# Fitting an antibody to a rubredoxin-like domain

The site on this bacterial rubredoxin-like domain-containing protein poses a mixed chemical problem. Aromatic and aliphatic side chains lie among glutamates and lysines, so a binder has to cover nonpolar surface while leaving charged groups either a partner or access to water.

Target sequence: MDNKFRCKVCGYNYGDYVWGEDGKTPSFEICPCCGTTFGHEDVTIEGIQKKRRDWISGGGKWFVEKERPSNWTMEKQLNEAGIEI

Starting antibody Fv: VH: QVQLKESGPGLVQPSQTLSLTCTVSGFSLTDYILNWVRQATGRGLEWMGGVAYLDYTYYNSALKSRLTITRDTSKSQVFLKMHSLQSEDTATYYCARLDLGGSLDEDELDAWGQGTTVTVSS VL: DIQMTQSPASLSASLGETVTIECRASEDVRGLLAWYQQKPGKSPQLLIYNADNLATGVPSRFSGSGSGTQYSLKINSLQSEDVASYFCQHIRRPPYTFGGGTKLELK

Co-folded model of the target and the binder:
């Protein structure tokens, strides 16, 4: 359940289904953390991994900086999402 | 350099089906979302829909029942097909590459065609 | 669908003035808001993304601000080449609705 609310790329908890309740219907909403469009960059495992590498290489910058929580770190978010790098 | 160009009929009759082609160059269509946006004369812009990776599509709900967007990446073309045209469909139709997620390594986040004007006779 | 209300619909200003254009969304768009400039007879072009980030090549006299449901585009020191129509657009979720536009003219 919580994994269906998380961006597949960066692990941000979007707070709503990113690929629908069925896991197969992309919302085409945009992750405010990494900028992934749900239904474009995250369609394949290879796409997810590529976008993640680019995002990490860029220092884990927020796409919408104003949405970044206080005390946020990239490592804490990835760990909470179960994403190993 | 990135270029997009719309083509299609300039004049159509009510109830007919509109078919437009967007031809792109300077980038691989496979990796980008392509959108259709229209603008009626003297009115605002209306986002119509788009086609994304592996042909995932998404549409404005107001148009979804009569709108189909497809692409042929080998020909660098995106297509718009819209049934049951009426006079309110008279507009300039744009195709646009909009990287509003900032996810791709591009200097420009938007690229637009020059638009093609479609008049639905009354 | 998220509605975008843009004001004013038209605006006349003199060279060198500062002008502000407002955009209100019917729901929180979380800063996922863009501003476009469309000069007469031309396609739209992106000015501002994510509420306050200038697109490449956009003069610094343009700035964006806002959060939640209320956003503004500000043009400092108006130039003659700024005569255009301006549109906001949210990208919170489809449909990616535009505001109704603001036509800017010189006095």

All structures and binding effects here are computed rather than measured, and they may be mistaken. Numbering runs sequentially along each chain. Antibody residues are marked VH (heavy chain) or VL (light chain), and unmarked residues belong to the target. Each trial starts from the incumbent, the best design so far, and is compared with it.

## CDR-L1 and CDR-H3 around target F63

The first trial makes the substitution VL L32→I, and predicted binding is essentially unchanged. Leucine rests against target F63 and V64, whereas isoleucine, which branches closer to the backbone, meets I30 and V64. This looks like an even exchange of nonpolar neighbours, and the starting design remains the incumbent.

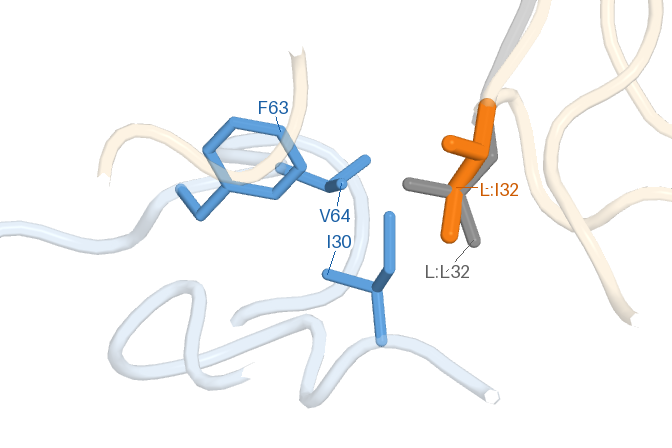
VL L32→I, with the old side chain in gray, the new one in orange, and target I30, F63 and V64 in blue. These views use one predicted model apiece and draw its polar contacts as dashes; the text follows the consensus of the predictions, so the two can differ.

Pairing VH G101→T with VL G31→Y gives a better predicted binder. VH G101 only grazes I30, G35 and F63, while threonine sits against them. VL G31 has no lasting contact, but tyrosine spreads over V64, K66 and E67, as VL L32 lets go of V64. An aromatic ring can cover both a valine and the hydrocarbon stems of charged residues, although this trial cannot divide the credit. Both substitutions enter the incumbent.

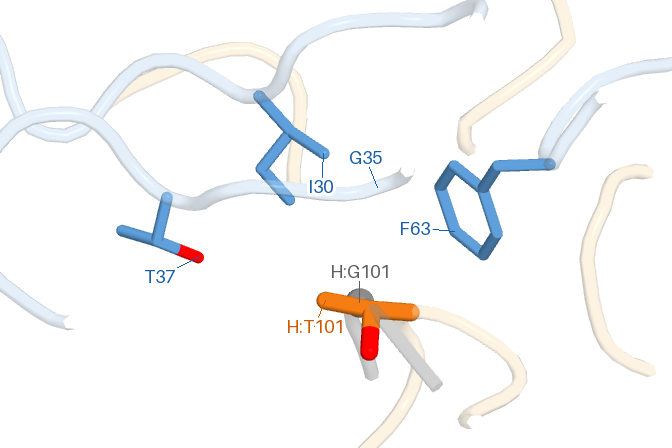
VH G101→T with target I30, G35, T37 and F63.

## CDR-H3 and CDR-L3 near target E29 and I30

With VH T57→E, VH T101→M and VL R92→E, the modelled interface deteriorates sharply. VL R92 donates a hydrogen bond to Y14 and forms a salt bridge with E29. Glutamate loses both and brings its own negative charge close to E29. VL R30 picks up Y14 and the I30 backbone but gives up its salt bridge to E67. VH M101 merely brushes the target, and VH position 57 stays out of contact. Charge repulsion is a plausible contributor, and the incumbent stands.

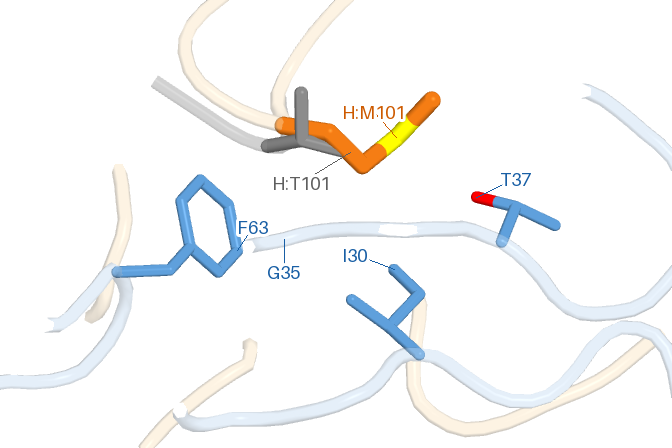
VH T101→M with target I30, G35, T37 and F63.

The combination of VH T101→I, VH L104→R and VL R92→N is a poorer predicted binder. Asparagine is short and neutral, and it keeps neither of the arginine's bonds to Y14 and E29. VH I101 only skims G35, VH R104 trades a faint contact with K61 for faint ones with C34 and K51, and VL R30 again loses its salt bridge. Removing the arginine may be costly even without repulsion. None of these substitutions is kept.

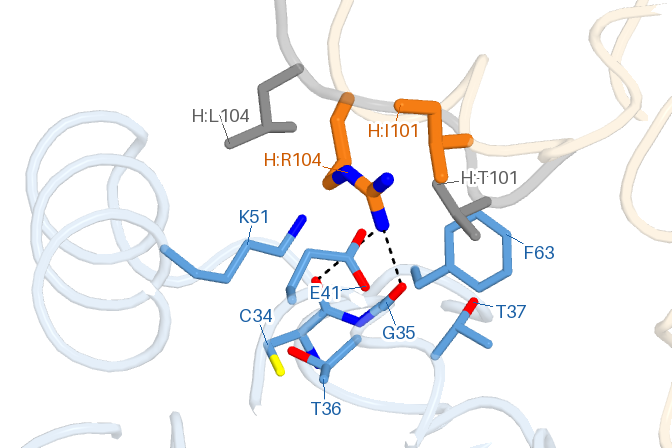
VH T101→I and VH L104→R with target C34, G35, T36, T37, E41, K51 and F63.

## The tyrosines of CDR-H2 and CDR-L1

Next come VH Y53→L, VH Y58→S and VL P94→M, and predicted binding is weaker. VH L53 still meets H40 and V43 but lacks the tyrosine's contact with T44 and the backbone hydrogen bond to H40. VH S58 no longer reaches F28. VL M94 stays against F28, though without proline's restraint on the loop. Any of these changes could be responsible, and the incumbent is retained.

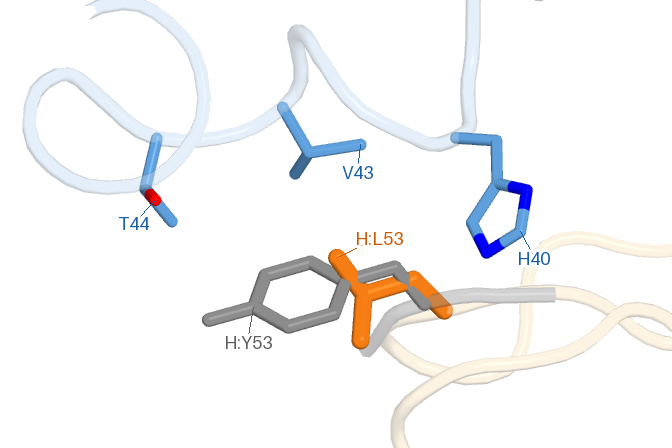
VH Y53→L with target H40, V43 and T44.

When VH Y58→L accompanies VL Y31→N, the modelled interface deteriorates. The leucine maintains contact with F28, but the small, polar asparagine covers only V64, leaving K66 and E67. Although VH A52 now meets F28 and VL G66 makes a backbone hydrogen bond to K66, the pair is rejected. The lost coverage at VL position 31 is the more visible explanation.

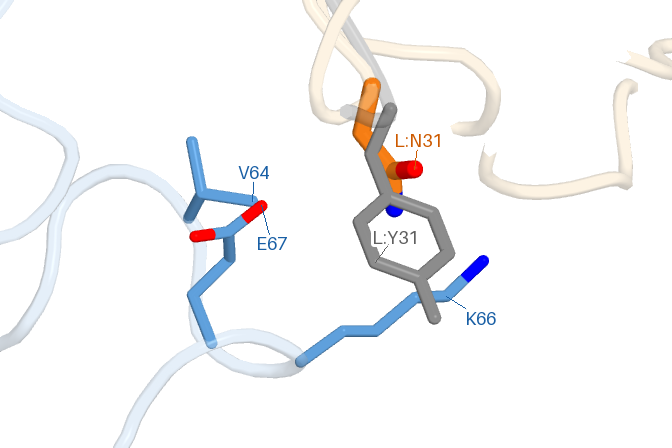
VL Y31→N with target V64, K66 and E67.

Introducing VH Y53→G, VH Y58→A and VH L104→P leaves predicted binding about where it is. Glycine gives up the side-chain contacts yet preserves the backbone hydrogen bond to H40, and alanine still touches F28. Proline removes only a fleeting contact with K61. Neither aromatic ring appears essential in this combination, perhaps because those interactions survive and VH L54 takes over contact with T44. The incumbent stays.

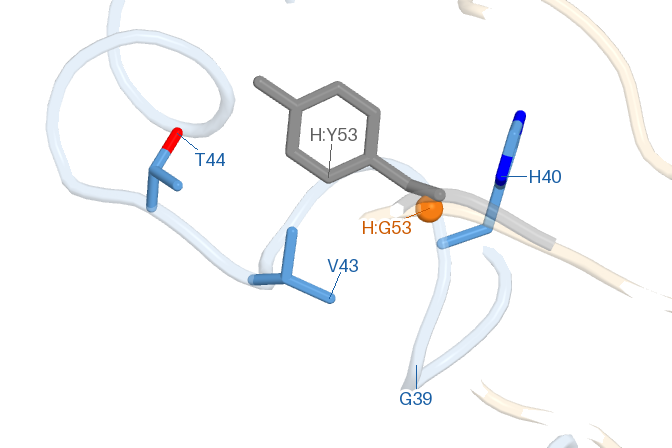
VH Y53→G with target G39, H40, V43 and T44.

Together, VH Y58→F, VH L100→F and VL Y31→G make a poorer predicted binder. VH F58 keeps the contact with F28, and VH F100 grazes F63 much as leucine does. VL G31, however, abandons K66 and E67 and hardly reaches V64, which VL L32 takes up again. Both trials that remove VL Y31 fare worse, suggesting that its ring matters, though both also alter VH Y58. The set is discarded.

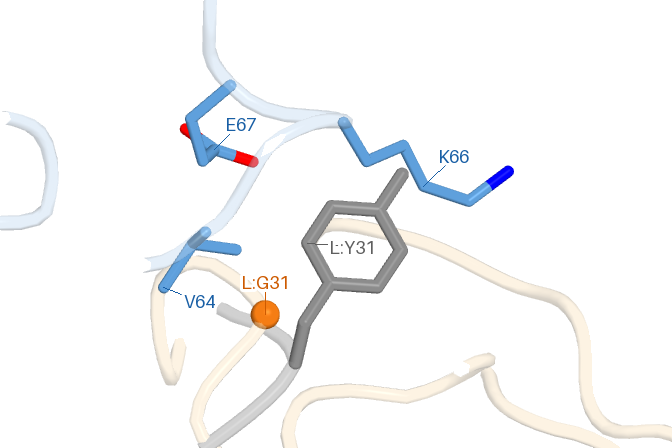
VL Y31→G with target V64, K66 and E67.

## Along CDR-H3

On its own, VH L109→Y makes no appreciable difference to predicted binding. Neither residue has a persistent contact with the target, so the added ring has nothing there to cover. VH T101 slips away from I30 with little apparent consequence, and the leucine is retained.

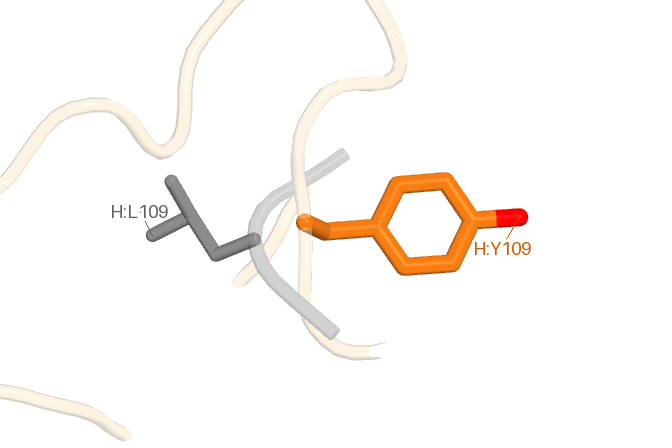
VH L109→Y, with no target residue close enough to be drawn.

The VH G102→I variant is a comparable predicted binder. The position goes from having no stable contact to making a backbone hydrogen bond with K51, while VH Y56 loses contact with P26. A new hydrogen bond need not bring a net gain, since its partners must give up bonds to water. The incumbent keeps its glycine.

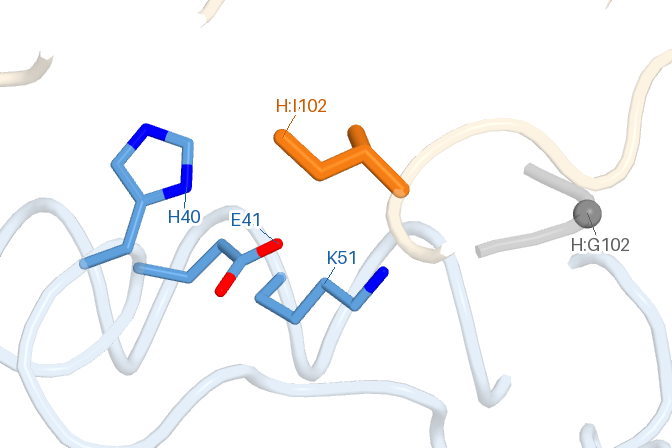
VH G102→I with target H40, E41 and K51, the old binder laid onto the new pose.

## The loops around the target's strands and nearby charges

After VH L54→V and VL R92→V, predicted binding is much weaker. VH V54 lies against V43 just as leucine does. VL V92 can form neither the hydrogen bond to Y14 nor the salt bridge to E29, and it makes only glancing contact with F28, E29 and I30. VL Y31 also loses E67. The missing polar bonds are the likeliest cause, and both substitutions are dropped.

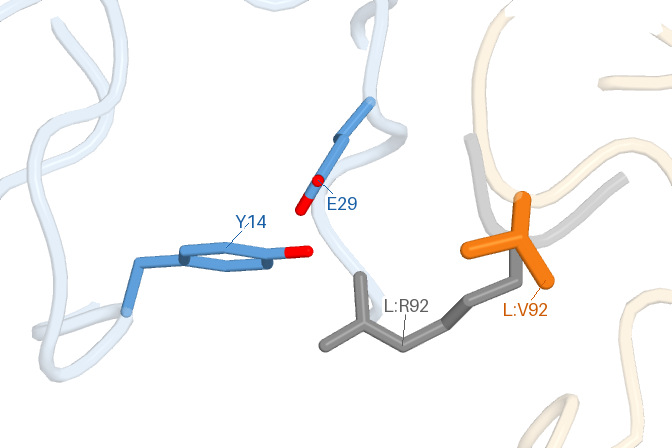
VL R92→V with target Y14 and E29.

With VH L100→E, the modelled interface holds level. In place of leucine's slight contact with F63, the position gains a backbone hydrogen bond to T37. VH A52 meets F28, but VH T101 comes away from I30 and F63. Gains and losses may cancel, and the incumbent is unchanged.

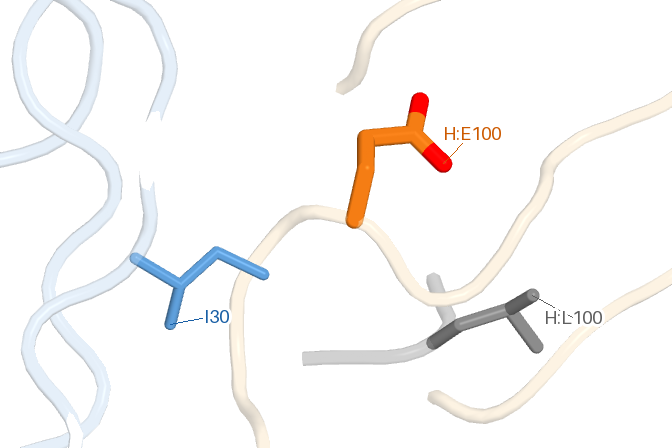
VH L100→E with target I30, the old binder laid onto the new pose.

Combining VH Y56→M and VL D52→N yields much the same predicted binding. The tyrosine touches P26, F28 and V43, while flexible methionine finds nonpolar surface on W19 and P26. Asparagine removes the salt bridge between VL D52 and K66. Unless the methionine compensates for it, that bridge seems to contribute little. Neither substitution is adopted.

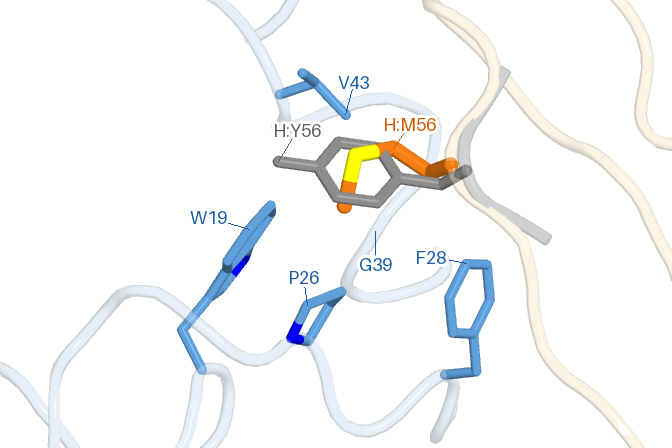
VH Y56→M with target W19, P26, F28, G39 and V43.

The pair VH D31→N and VL R92→Q produces a poorer predicted binder and is set aside. VH N31 preserves the backbone hydrogen bond to H40. Glutamine is polar but shorter than arginine and uncharged, and it only brushes Y14, E29 and I30. Glutamate, asparagine, valine and glutamine at VL position 92 all accompany a decline. Each comes with other substitutions, but together they suggest that this spot needs arginine's reach and positive charge.

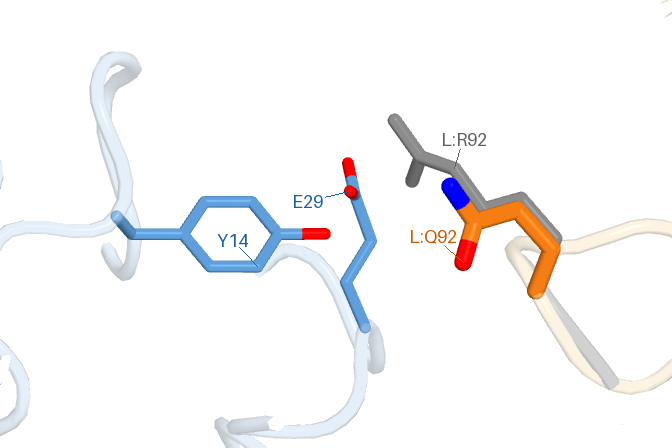
VL R92→Q with target Y14 and E29.

## CDR-H3, CDR-H1 and CDR-L1

Tried alone, VH L100→F makes predicted binding stronger and joins the incumbent. The ring lightly touches I30 as well as F63, VH A52 gains contact with F28, and VH T101 loses I30. These small shifts do not readily explain the gain. The same substitution appears in the unsuccessful set with VH Y58→F and VL Y31→G, which shows how companions can conceal a useful change.

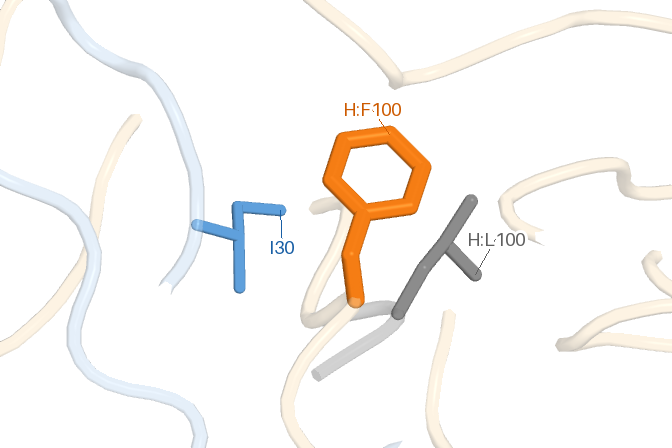
VH L100→F with target I30.

With VH T30→E, VH T101→G and VL R30→H, the modelled interface improves. VH E30 loses the threonine's faint contact with H40. VL H30 gives up the salt bridge to E67 and only skims that residue and V64. Restoring VH G101 removes the contact with G35, while neighbouring VH G102 gains a backbone hydrogen bond to K51. Glycine may let the loop settle differently, but a similar bond brings no gain with VH I102, so the cause remains uncertain. All three substitutions are carried forward.

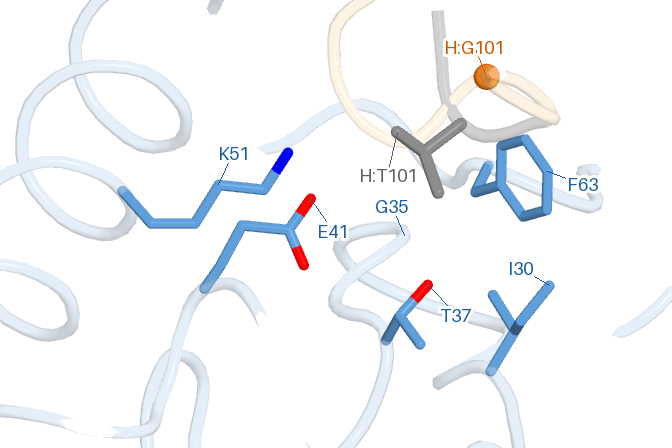
VH T101→G with target I30, G35, T37, E41, K51 and F63.

## The whole interface

This incumbent is the best design overall and a far better predicted binder than the start. It carries VH T30→E, VH L100→F, VL R30→H and VL G31→Y, with VH position 101 back at its original glycine, and its interface is modelled with confidence.

Final sequence: VH: QVQLKESGPGLVQPSQTLSLTCTVSGFSLEDYILNWVRQATGRGLEWMGGVAYLDYTYYNSALKSRLTITRDTSKSQVFLKMHSLQSEDTATYYCARLDFGGSLDEDELDAWGQGTTVTVSS VL: DIQMTQSPASLSASLGETVTIECRASEDVHYLLAWYQQKPGKSPQLLIYNADNLATGVPSRFSGSGSGTQYSLKINSLQSEDVASYFCQHIRRPPYTFGGGTKLELK

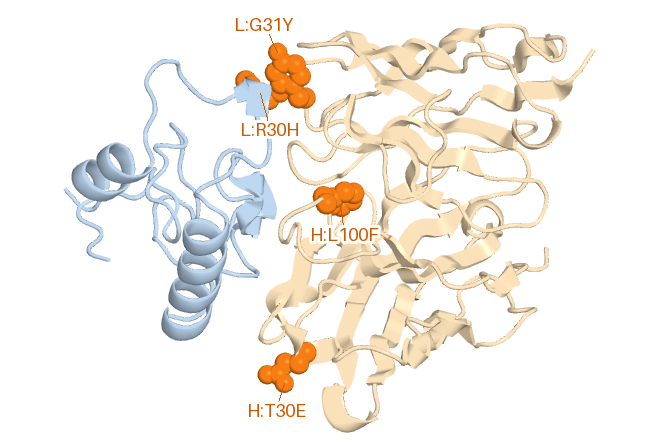
The final complex, with the target in pale blue, the binder in pale orange and the side chains that differ from the start as orange spheres.

The predictions favor arginine at VL position 92, where it reaches target Y14 and E29, and a broad aromatic side chain at VL position 31, where tyrosine covers V64, K66 and E67. In CDR-H3 they favor phenylalanine at VH position 100, the only gain traced to a single substitution, and glycine suffices beside it.

Around these positions, the modelled interface rests on backbone hydrogen bonds from VH D31 and VH Y53 to H40, and on bonds from VL Y96 and VL N50 to the backbones of F28 and F63, respectively. CDR-H2 supplies nonpolar cover for F28 and V43 and appears to tolerate some variation in side-chain size. Salt bridges to K66 and E67 seem more dispensable than the one to E29. The predictions argue against short or neutral replacements for VL R92, against an acid facing E29, and against shrinking VL Y31.